Designing a Minibinder Against a Bacterial Heme Oxygenase

The target is the biliverdin-producing heme oxygenase of Sphingomonas daechungensis, and the binder is a 65-residue protein with three helices. All structures and binding outcomes here come from computation, not measurement.

Target sequence: MEAPAIERAFVSAFHHQAGHDRVDALFSAFDLSDDRSYADFLAAQAAAFLPIEEALEKAGAARLLQDWPQRRRSDALRADLAALSRPLPTRARAPDYADEASIWGGLYVLEGSRLGGAVLRKDVGEHLPKSFLSPSPKGSWAAFVAELERNLYGSVVLHRAGVSALNTFACFENL

Starting design: DDDDIDREEVIERVREFRSIAARFRQAVADGDDEAVERLARQLFRVGPPPLGDVLRFFAEEAAEQ

Modelled complex:
């Protein structure tokens, strides 16, 4: 029943006008089988991911998530880049995570990015280093969303968390 | 499980994320606190899309047509 949906999504991506729509680029872009494209992708991710994860940790992510040490990916990303003989990129400026709501917004972006990473990992060459894209433990995203929802309520808090999430997301878009 | 999501589901989440994010930004600009709360909750459930230079690289391939 849903088998044609993949074909429809693929056809839809080919019918979109070429332009600046990042969604259309994503639909066209599941070809990380090229080693250089993969290495460029990781370097781009590192430019934002490394300073953002560091800023979240300094702001208190470990206090909010008891399994924070198991969720960190900066060491894996650095190891992957080193194995690809790539230098660490120029660091983007991370948002200021001034309160718990804003930390949750940033964590949302980092944890949610795992879902896209799992799809992209399927295209990466078997012999290439891909620890940064390693599968998360089963239920990891659902457990994170449950914890986030438990800690965020009310329009003021949700406003701060939402703005922080979009600001964090923008760091990746502006690379 | 969460990490075995296929390409079709990622595409659907990207579309949903973009729609919710645009409506959230508008609600913030309008000062509509009820909509801000509702849309923030929706945003947090959908998850953000993958990012990076790959998006720009593949936009250039699409433009060849």
């Amino acid at each position: 029943m849903e088998a044609p949906a993949i074909e429809r999504a693929f056809v839809s991506a080919f019918h979109h006008q070429a332009g600046h729509d990042r969604v259309d680029a994503l639909f066209s872009a599941f070809d990380l089988s090229d080693d250089r494209s993969y290495a460029d992708f990781l370097a781009a991710q590192a430019a934002a991911f490394l300073p953002i994860e560091e800023a979240l940790e300094k702001a208190g992510a470990a206090r909010l998530l008891q399994d924070w040490p198991q969720r960190r990916r900066s060491d894996a990303l650095r190891a992957d880049l080193a194995a690809l003989s790539r230098p660490l990129p120029t660091r983007a400026r991370a948002p200021d995570y001034a309160d718990e709501a804003s930390i949750w917004g940033g964590l949302y972006v980092l944890e949610g990015s795992r879902l896209g990473g799992a799809v992209l990992r399927k295209d990466v060459g078997e012999h290439l280093p891909k620890s940064f894209l390693s599968p998360s433990p089963k239920g990891s995203w659902a457990a994170f969303v449950a914890e986030l929802e438990r800690n965020l309520y009310g329009s003021v808090v949700l406003h701060r968390a939402g703005v922080s999430a979009l600001n964090t997301f923008a760091c990746f878009e502006n690379l | 499980d969460d990490d075995d999501i296929d390409r079709e589901e990622v595409i659907e989440r990207v579309r949903e994320f973009r729609s919710i994010a645009a409506r959230f930004r508008q609600a913030v600009a309008d000062g509509d606190d009820e909509a801000v709360e509702r849309l923030a909750r929706q945003l947090f459930r959908v998850g953000p899309p993958p990012l990076g230079d790959v998006l720009r690289f593949f936009a250039e391939e699409a433009a060849e047509q």

The binder's first two helices lie against the target helix that bears Leu158, His159, Gly162 and Leu166. Binder Phe24 rests on target Gly162 and Leu166, while binder Phe44 sits among target Tyr108, Leu148, Leu152 and Leu158. The loop after the second helix runs past target Tyr108, Phe169 and Phe172.

Each mutant is compared with the parent sequence, meaning the best design so far. Changed residues always belong to the binder, and the residues they touch belong to the target.

Mutant 1. We change aspartate 6 to isoleucine, arginine 13 to lysine, arginine 45 to leucine and proline 48 to valine. Asp6 grazes Val119, Arg13 leans on Leu115, Arg45 forms a salt bridge with Glu149, and Pro48 nestles among Tyr108, Val109, Gly112 and Phe169. With these changes, predicted binding gets worse. No reliable complex emerges. Leucine cannot keep the salt bridge and valine lacks proline's rigid ring, but neither can be singled out.

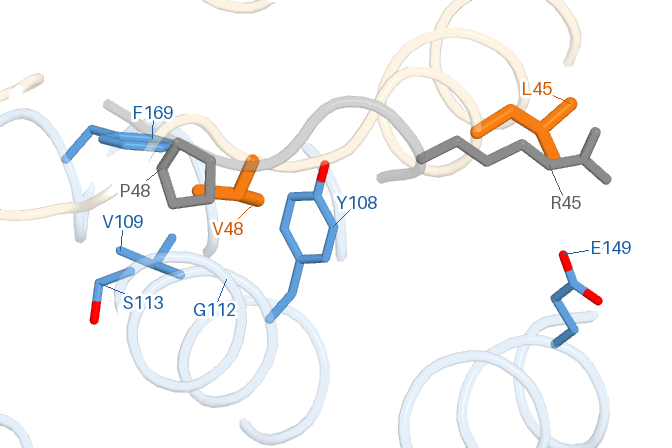
Proline 48 to valine and arginine 45 to leucine near target Tyr108, Glu149 and Phe169, with old side chains gray, new ones orange and target residues blue. Throughout, dashed lines are the polar contacts of just the one model drawn; the discussion ignores those that don't recur across predictions.

Mutant 2. The changes are isoleucine 5 to arginine, arginine 7 to tryptophan, arginine 18 to phenylalanine and glutamate 37 to glycine. Ile5 and Arg7 brush Val119 and other residues, Arg18 has no stable partner, and Glu37 lies against Ser155 and Leu158. The affinity prediction is a decline from the parent sequence. The binder's placement is uncertain. Glycine removes a contacting side chain and may loosen the second helix, though the other changes could matter too.

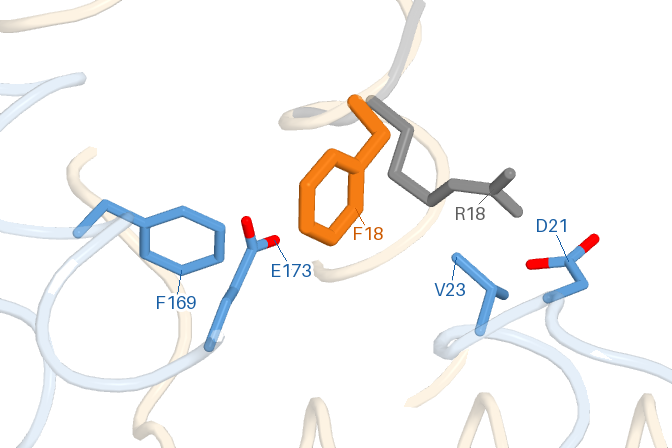
Arginine 18 to phenylalanine, overlaid on the parent's pose, near target Val23, Phe169 and Glu173.

Mutant 3. We change phenylalanine 24 to histidine, in the first helix, where the ring covers Gly162 and Leu166. Against the parent sequence, this likely loses on predicted binding. The model finds no dependable pose. A glycine leaves room on a helix surface for a flat, nonpolar ring, and the smaller, more polar histidine probably fills that space poorly.

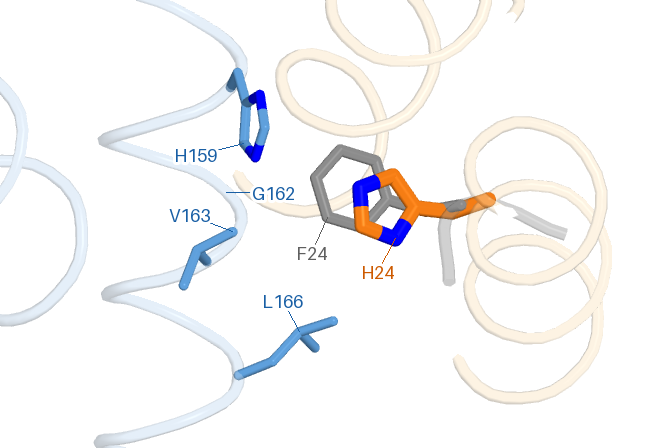
Phenylalanine 24 to histidine, overlaid on the parent's pose, with target His159, Gly162, Val163 and Leu166.

Mutant 4. We change phenylalanine 24 to tyrosine and valine 28 to alanine. Phe24 covers Gly162 and Leu166, and Val28 touches His159. For this variant, computed affinity decreases relative to the parent sequence. Again the pose is unresolved. Tyrosine's hydroxyl may be unwelcome on this nonpolar patch, but its effect cannot be separated from that of shortening Val28.

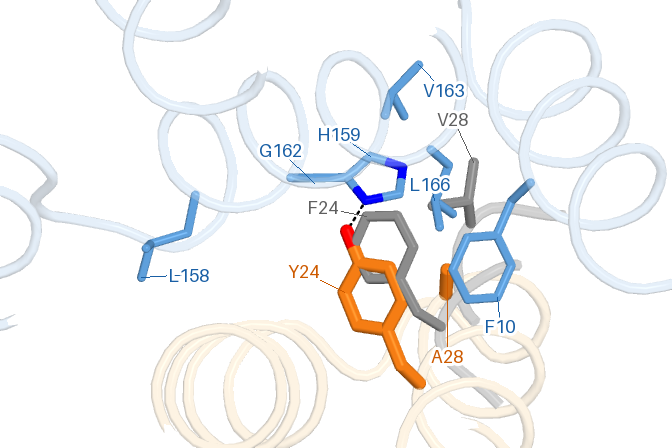
Phenylalanine 24 to tyrosine and valine 28 to alanine, beside target His159, Gly162 and Leu166.

Mutant 5. The changes are aspartate 1 to tyrosine, arginine 7 to tryptophan, aspartate 33 to leucine and proline 48 to valine. The first three lightly touch Lys138, the Phe27 region and Ser155, respectively, while Pro48 sits against Tyr108 and Phe169. Relative to the parent sequence, the modelled association weakens. No trustworthy complex forms. Trp7 and Val48 have each appeared in a losing mutant before, but never alone.

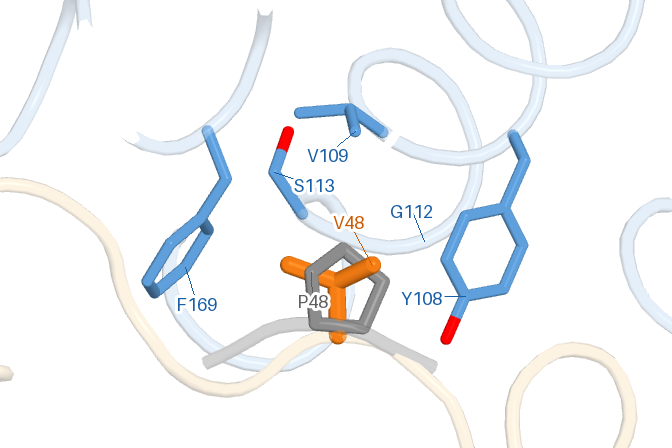
Proline 48 to valine among target Tyr108, Val109, Gly112 and Phe169.

Mutant 6. We change valine 14 to lysine, at a first-helix position without lasting target contact. The change seems to help predicted binding greatly, and this becomes the parent sequence. Lys14 has no lasting contact either, but the binder shifts: its Pro50 and Val54 reach target Leu120, and its Ile11 leaves target Phe27. Direct contacts do not explain the gain, which may come from the altered seating.

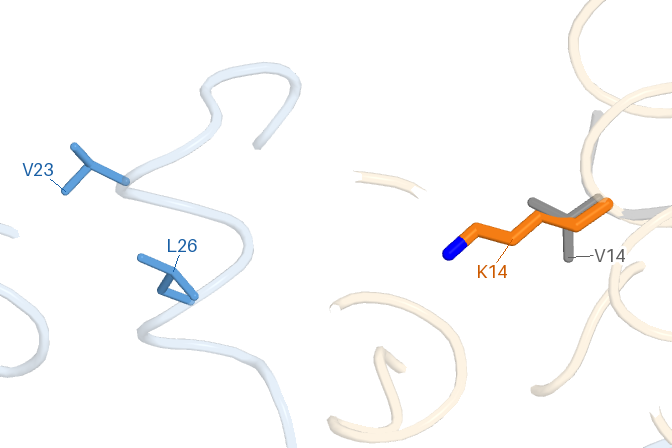
Valine 14 to lysine, with target Val23 and Leu26.

Mutant 7. We change aspartate 33 to glutamate, phenylalanine 44 to isoleucine, aspartate 53 to serine and valine 54 to alanine. Asp33 touches Ser155, Phe44 fills the pocket between Tyr108 and Leu158, Asp53 shares a backbone hydrogen bond with Phe30, and Val54 meets Leu120. Here predicted binding gets much worse. The pose moves, Glu33 only skims Ser155, Ser53 loses the hydrogen bond and Ala54 meets Phe169. Ile44 reaches just Leu148 and Glu149, so an underfilled pocket is a plausible contributor.

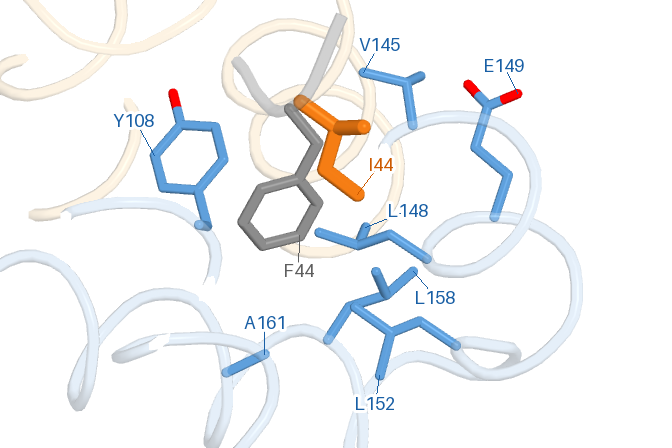
Phenylalanine 44 to isoleucine, with target Tyr108, Leu148, Glu149, Leu152 and Leu158.

Mutant 8. The changes are alanine 21 to leucine, leucine 43 to glutamine, glycine 47 to isoleucine and aspartate 53 to serine. Ala21 and Leu43 touch Leu166, Gly47 grazes Tyr108 and Trp141, and the backbones of Leu43 and Asp53 hydrogen-bond to Tyr108 and Phe30, respectively. The affinity prediction is a steep decline from the parent sequence. The model cannot place the binder with confidence. Crowding at positions 21 and 47, or a polar glutamine beside Leu166, could be responsible.

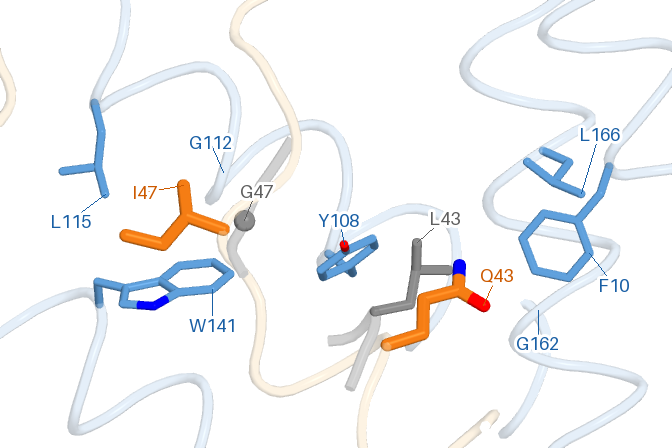
Leucine 43 to glutamine and glycine 47 to isoleucine, near target Tyr108, Trp141 and Leu166.

Mutant 9. We change leucine 51 to arginine. This loop residue lies among Val109, Ser113, Phe169 and Phe172, with a backbone hydrogen bond to Gln45. Against the parent sequence, it likely loses by a wide margin on predicted binding. No credible pose remains. The probable reason is the cost of burying a charge in largely nonpolar surroundings.

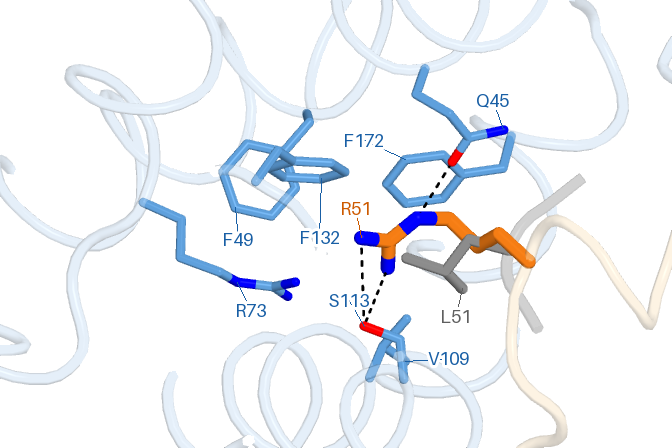
Leucine 51 to arginine, with target Gln45, Val109, Ser113 and Phe172.

Mutant 10. We change valine 28 to glycine and aspartate 33 to glutamate, which touch His159 and Ser155, respectively. For this variant, computed affinity increases, and it becomes the parent sequence. Gly28 only skims His159, and Glu33 stays on Ser155. Elsewhere, binder Ile5 meets target Leu115 and binder Arg56 meets target Asp123, which loses its salt bridge to binder Arg7. These contacts offer no clear explanation. Still, position 28 can evidently be small, which casts more suspicion on the tyrosine in mutant 4.

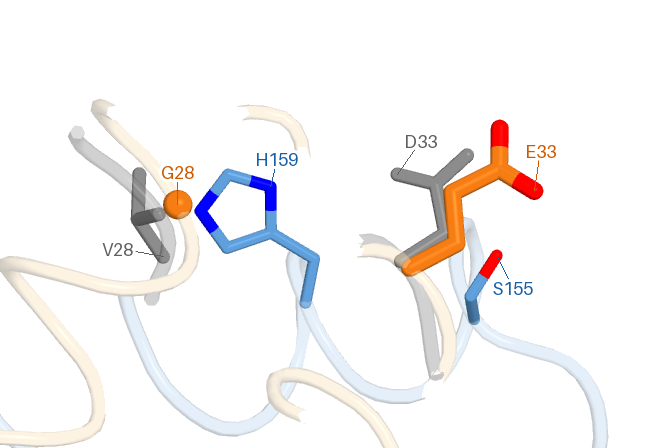
Aspartate 33 to glutamate and valine 28 to glycine, beside target Ser155 and His159.

Mutant 11. The changes are aspartate 6 to threonine, proline 48 to alanine, leucine 51 to tyrosine and phenylalanine 57 to alanine. Asp6 grazes Val119, Pro48 touches Tyr108, Gly112 and Phe169, Leu51 lies between Val109 and Phe172, and Phe57 covers Val119 and Leu120. Relative to the parent sequence, the modelled association strengthens, so all four are carried forward. Thr6 and both alanines make only light contact. In a shifted pose, Tyr51 lies against Phe41, Ser113 and Leu120 and hydrogen-bonds to the backbone of Leu115, while binder Lys14 reaches target Phe169. An uncharged ring with a polar tip may suit this site, though no mutant isolates it.

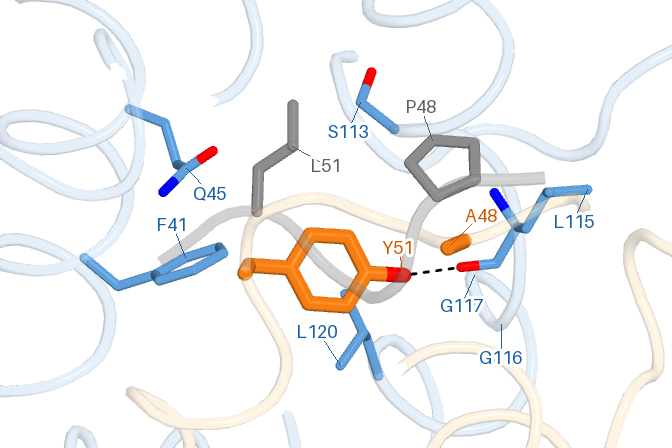
Leucine 51 to tyrosine and proline 48 to alanine, with target Phe41, Ser113, Leu115 and Leu120.

Mutant 12. We change glutamate 64 to arginine, near the end of the third helix and without steady target contact. The change seems to do essentially nothing to predicted binding, so the parent sequence stays. Arg64 also finds no partner, although binder Phe58 gains contact with target Leu120. Charge probably matters little this far from the interface.

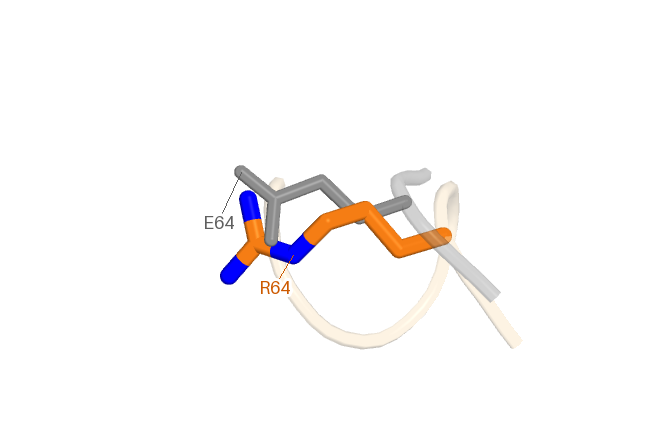
Glutamate 64 to arginine, with no target residue close enough to draw.

Mutant 13. We change glutamate 16 to arginine and glutamine 42 to glutamate, two helical positions with no regular partner on the target. Predicted binding stays about where it was, and neither change is kept. Both new residues remain unengaged, presumably facing solvent, and binder Glu60 slips off target Leu26.

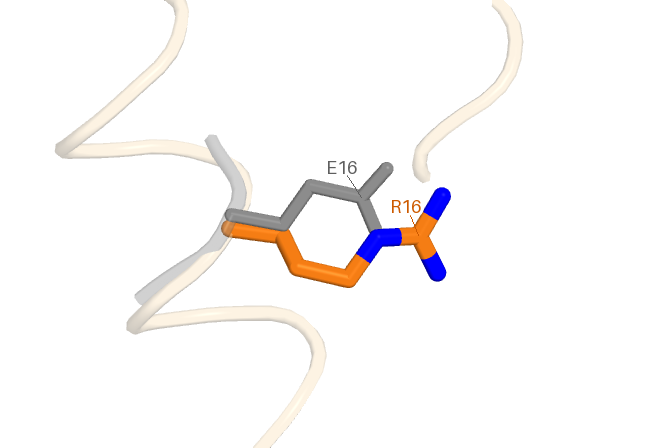
Glutamate 16 to arginine, with no target residue within drawing range.

Mutant 14. We change phenylalanine 44 to threonine, where the ring is enclosed by Tyr108, Leu148, Leu152, Leu158 and Ala161. The affinity prediction is a sharp decline from the parent sequence. No convincing complex is found. This single change suggests that the pocket needs a large nonpolar occupant, consistent with the reduced contacts of isoleucine in mutant 7.

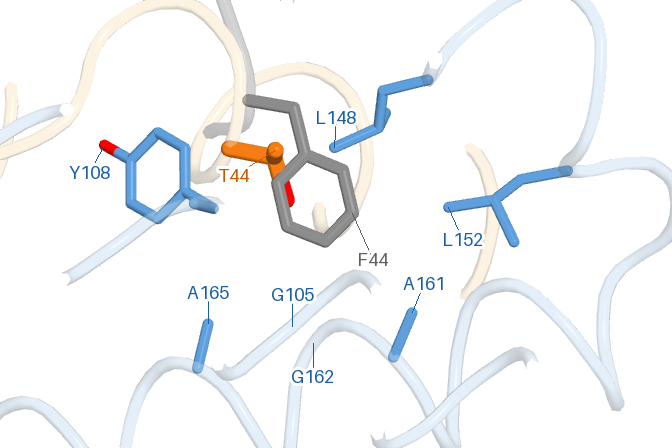
Phenylalanine 44 to threonine, overlaid on the parent's pose, among target Tyr108, Leu148, Leu152 and Ala161.

Mutant 15. We change arginine 25 to methionine, at a first-helix position resting on Leu166. Against the parent sequence, it likely ties on predicted binding and is not kept. Met25 retains Leu166 and adds Phe10. The pose shifts, with binder Tyr51 trading target Ser113 for Phe27. The positive charge appears dispensable, and the extra nonpolar contact brings no net gain.

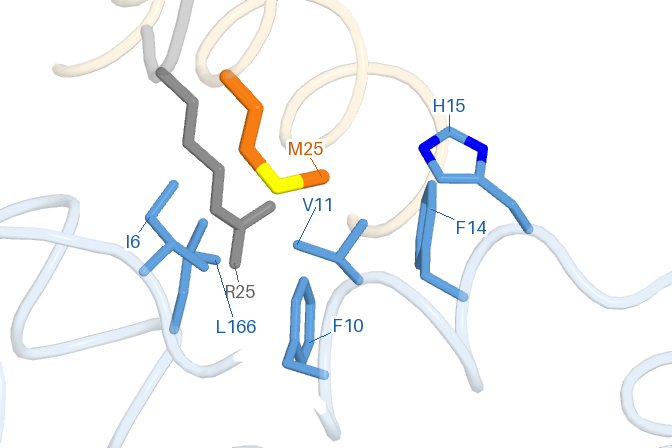
Arginine 25 to methionine, near target Phe10 and Leu166.

Mutant 16. We change isoleucine 5 to leucine and glutamate 12 to alanine. Ile5 lies on Leu115 and Gly116, and Glu12 has no stable contact. For this variant, computed affinity roughly matches the parent sequence, which stays. Leu5 touches the same area more lightly, Ala12 remains free, and binder Asp2 gains a backbone hydrogen bond with target Gly116. The loop at the binder's start may simply adapt.

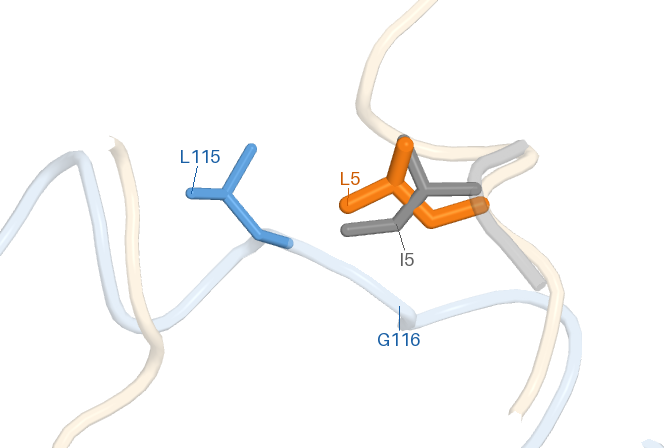
Isoleucine 5 to leucine, beside target Leu115 and Gly116.

Mutant 17. The changes are phenylalanine 24 to lysine, leucine 43 to glutamine, alanine 48 to glycine and proline 50 to alanine. Phe24 spans His159, Gly162, Val163 and Leu166, and the Leu43 backbone hydrogen-bonds to Tyr108. Ala48 brushes Tyr108 and its surroundings, and Pro50 touches Ser113, Phe169 and Phe172. Relative to the parent sequence, the modelled association weakens greatly. The pose becomes indeterminate. Lysine fits the pattern of polar replacements faring poorly at position 24, but a floppier loop could also contribute.

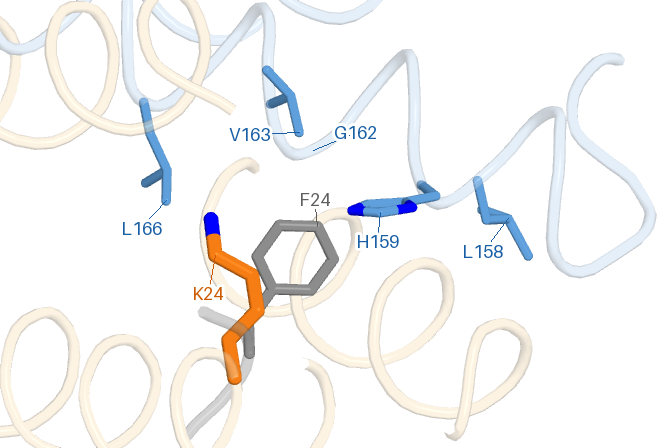
Phenylalanine 24 to lysine, overlaid on the parent's pose, with target His159, Gly162, Val163 and Leu166.

Mutant 18. We change threonine 6 to aspartate, glycine 28 to valine, tyrosine 51 to aspartate and glutamate 60 to arginine. Thr6 and Gly28 graze Val119 and His159, respectively, Tyr51 sits among Phe41, Ser113 and Leu120, and Glu60 touches Leu26. The changes seem to hurt predicted binding badly. No reliable placement results. The first two merely restore earlier residues, and the charge at position 51 recalls mutant 9, making it a likely but unproven cause.

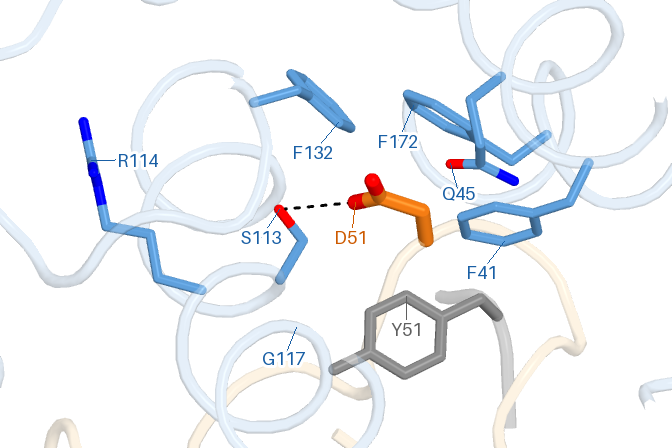
Tyrosine 51 to aspartate, near target Phe41, Gln45, Ser113 and Phe172.

Mutant 19. We change arginine 25 to histidine, where arginine leans on Leu166. Predicted binding stays roughly level, and the parent sequence is retained. His25 makes no lasting contact, and in a shifted pose binder Phe58 reaches target Asp40 and Ala44. Together with the methionine result, this suggests that position 25 contributes little.

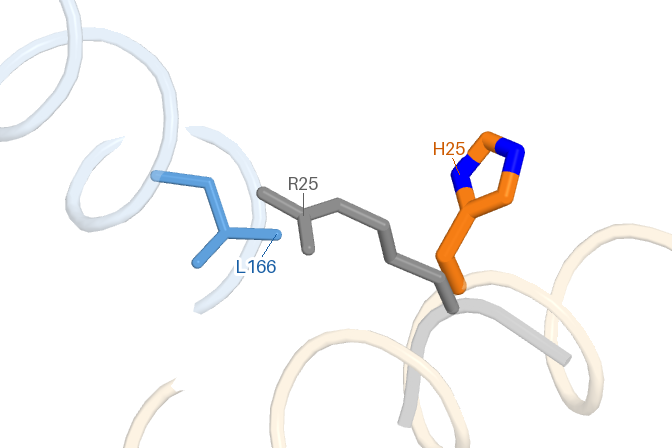
Arginine 25 to histidine, beside target Leu166.

The best design overall is mutant 11, predicted to bind far better than the start and with a confidently modelled interface. It carries Thr6, Lys14, Gly28, Glu33, Ala48, Tyr51 and Ala57.

Final design: DDDDITREEVIERKREFRSIAARFRQAGADGDEEAVERLARQLFRVGAPPYGDVLRAFAEEAAEQ

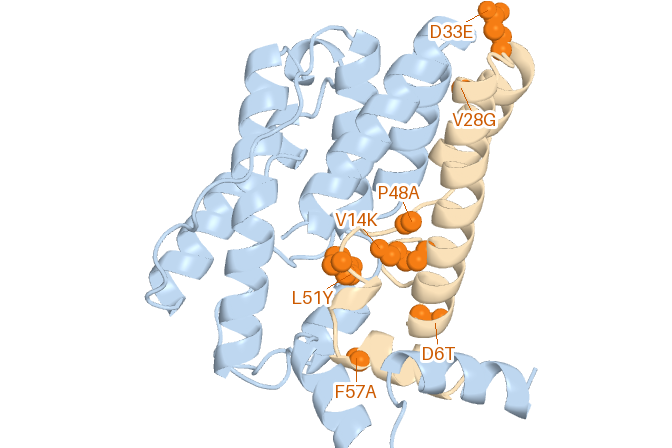
The whole final complex, with the target pale blue, the binder pale orange and side chains that differ from the start as orange spheres.

For this target, the predictions favor two large nonpolar anchors: binder Phe44 in the pocket lined by target Tyr108, Leu148, Leu152 and Leu158, and binder Phe24 across target Gly162 and Leu166. At binder position 51 they favor an uncharged, bulky side chain, with tyrosine in the best design. Lysine at binder position 14 gives the one large gain from a single change, though its mechanism is unclear.

Supporting contacts in the final model include backbone hydrogen bonds from binder Leu43 and Val46 to target Tyr108, and binder Phe17 and Pro50 against target Phe169. Binder Arg45 and Arg18 form salt bridges with target Glu149 and Glu173, respectively. None of these is tested alone.

The predictions argue against smaller or more polar residues at binder positions 24 and 44, and against charge at 51. Binder positions 12, 16, 25, 42 and 64 tolerate the changes tried, but offer no expected gain in binding.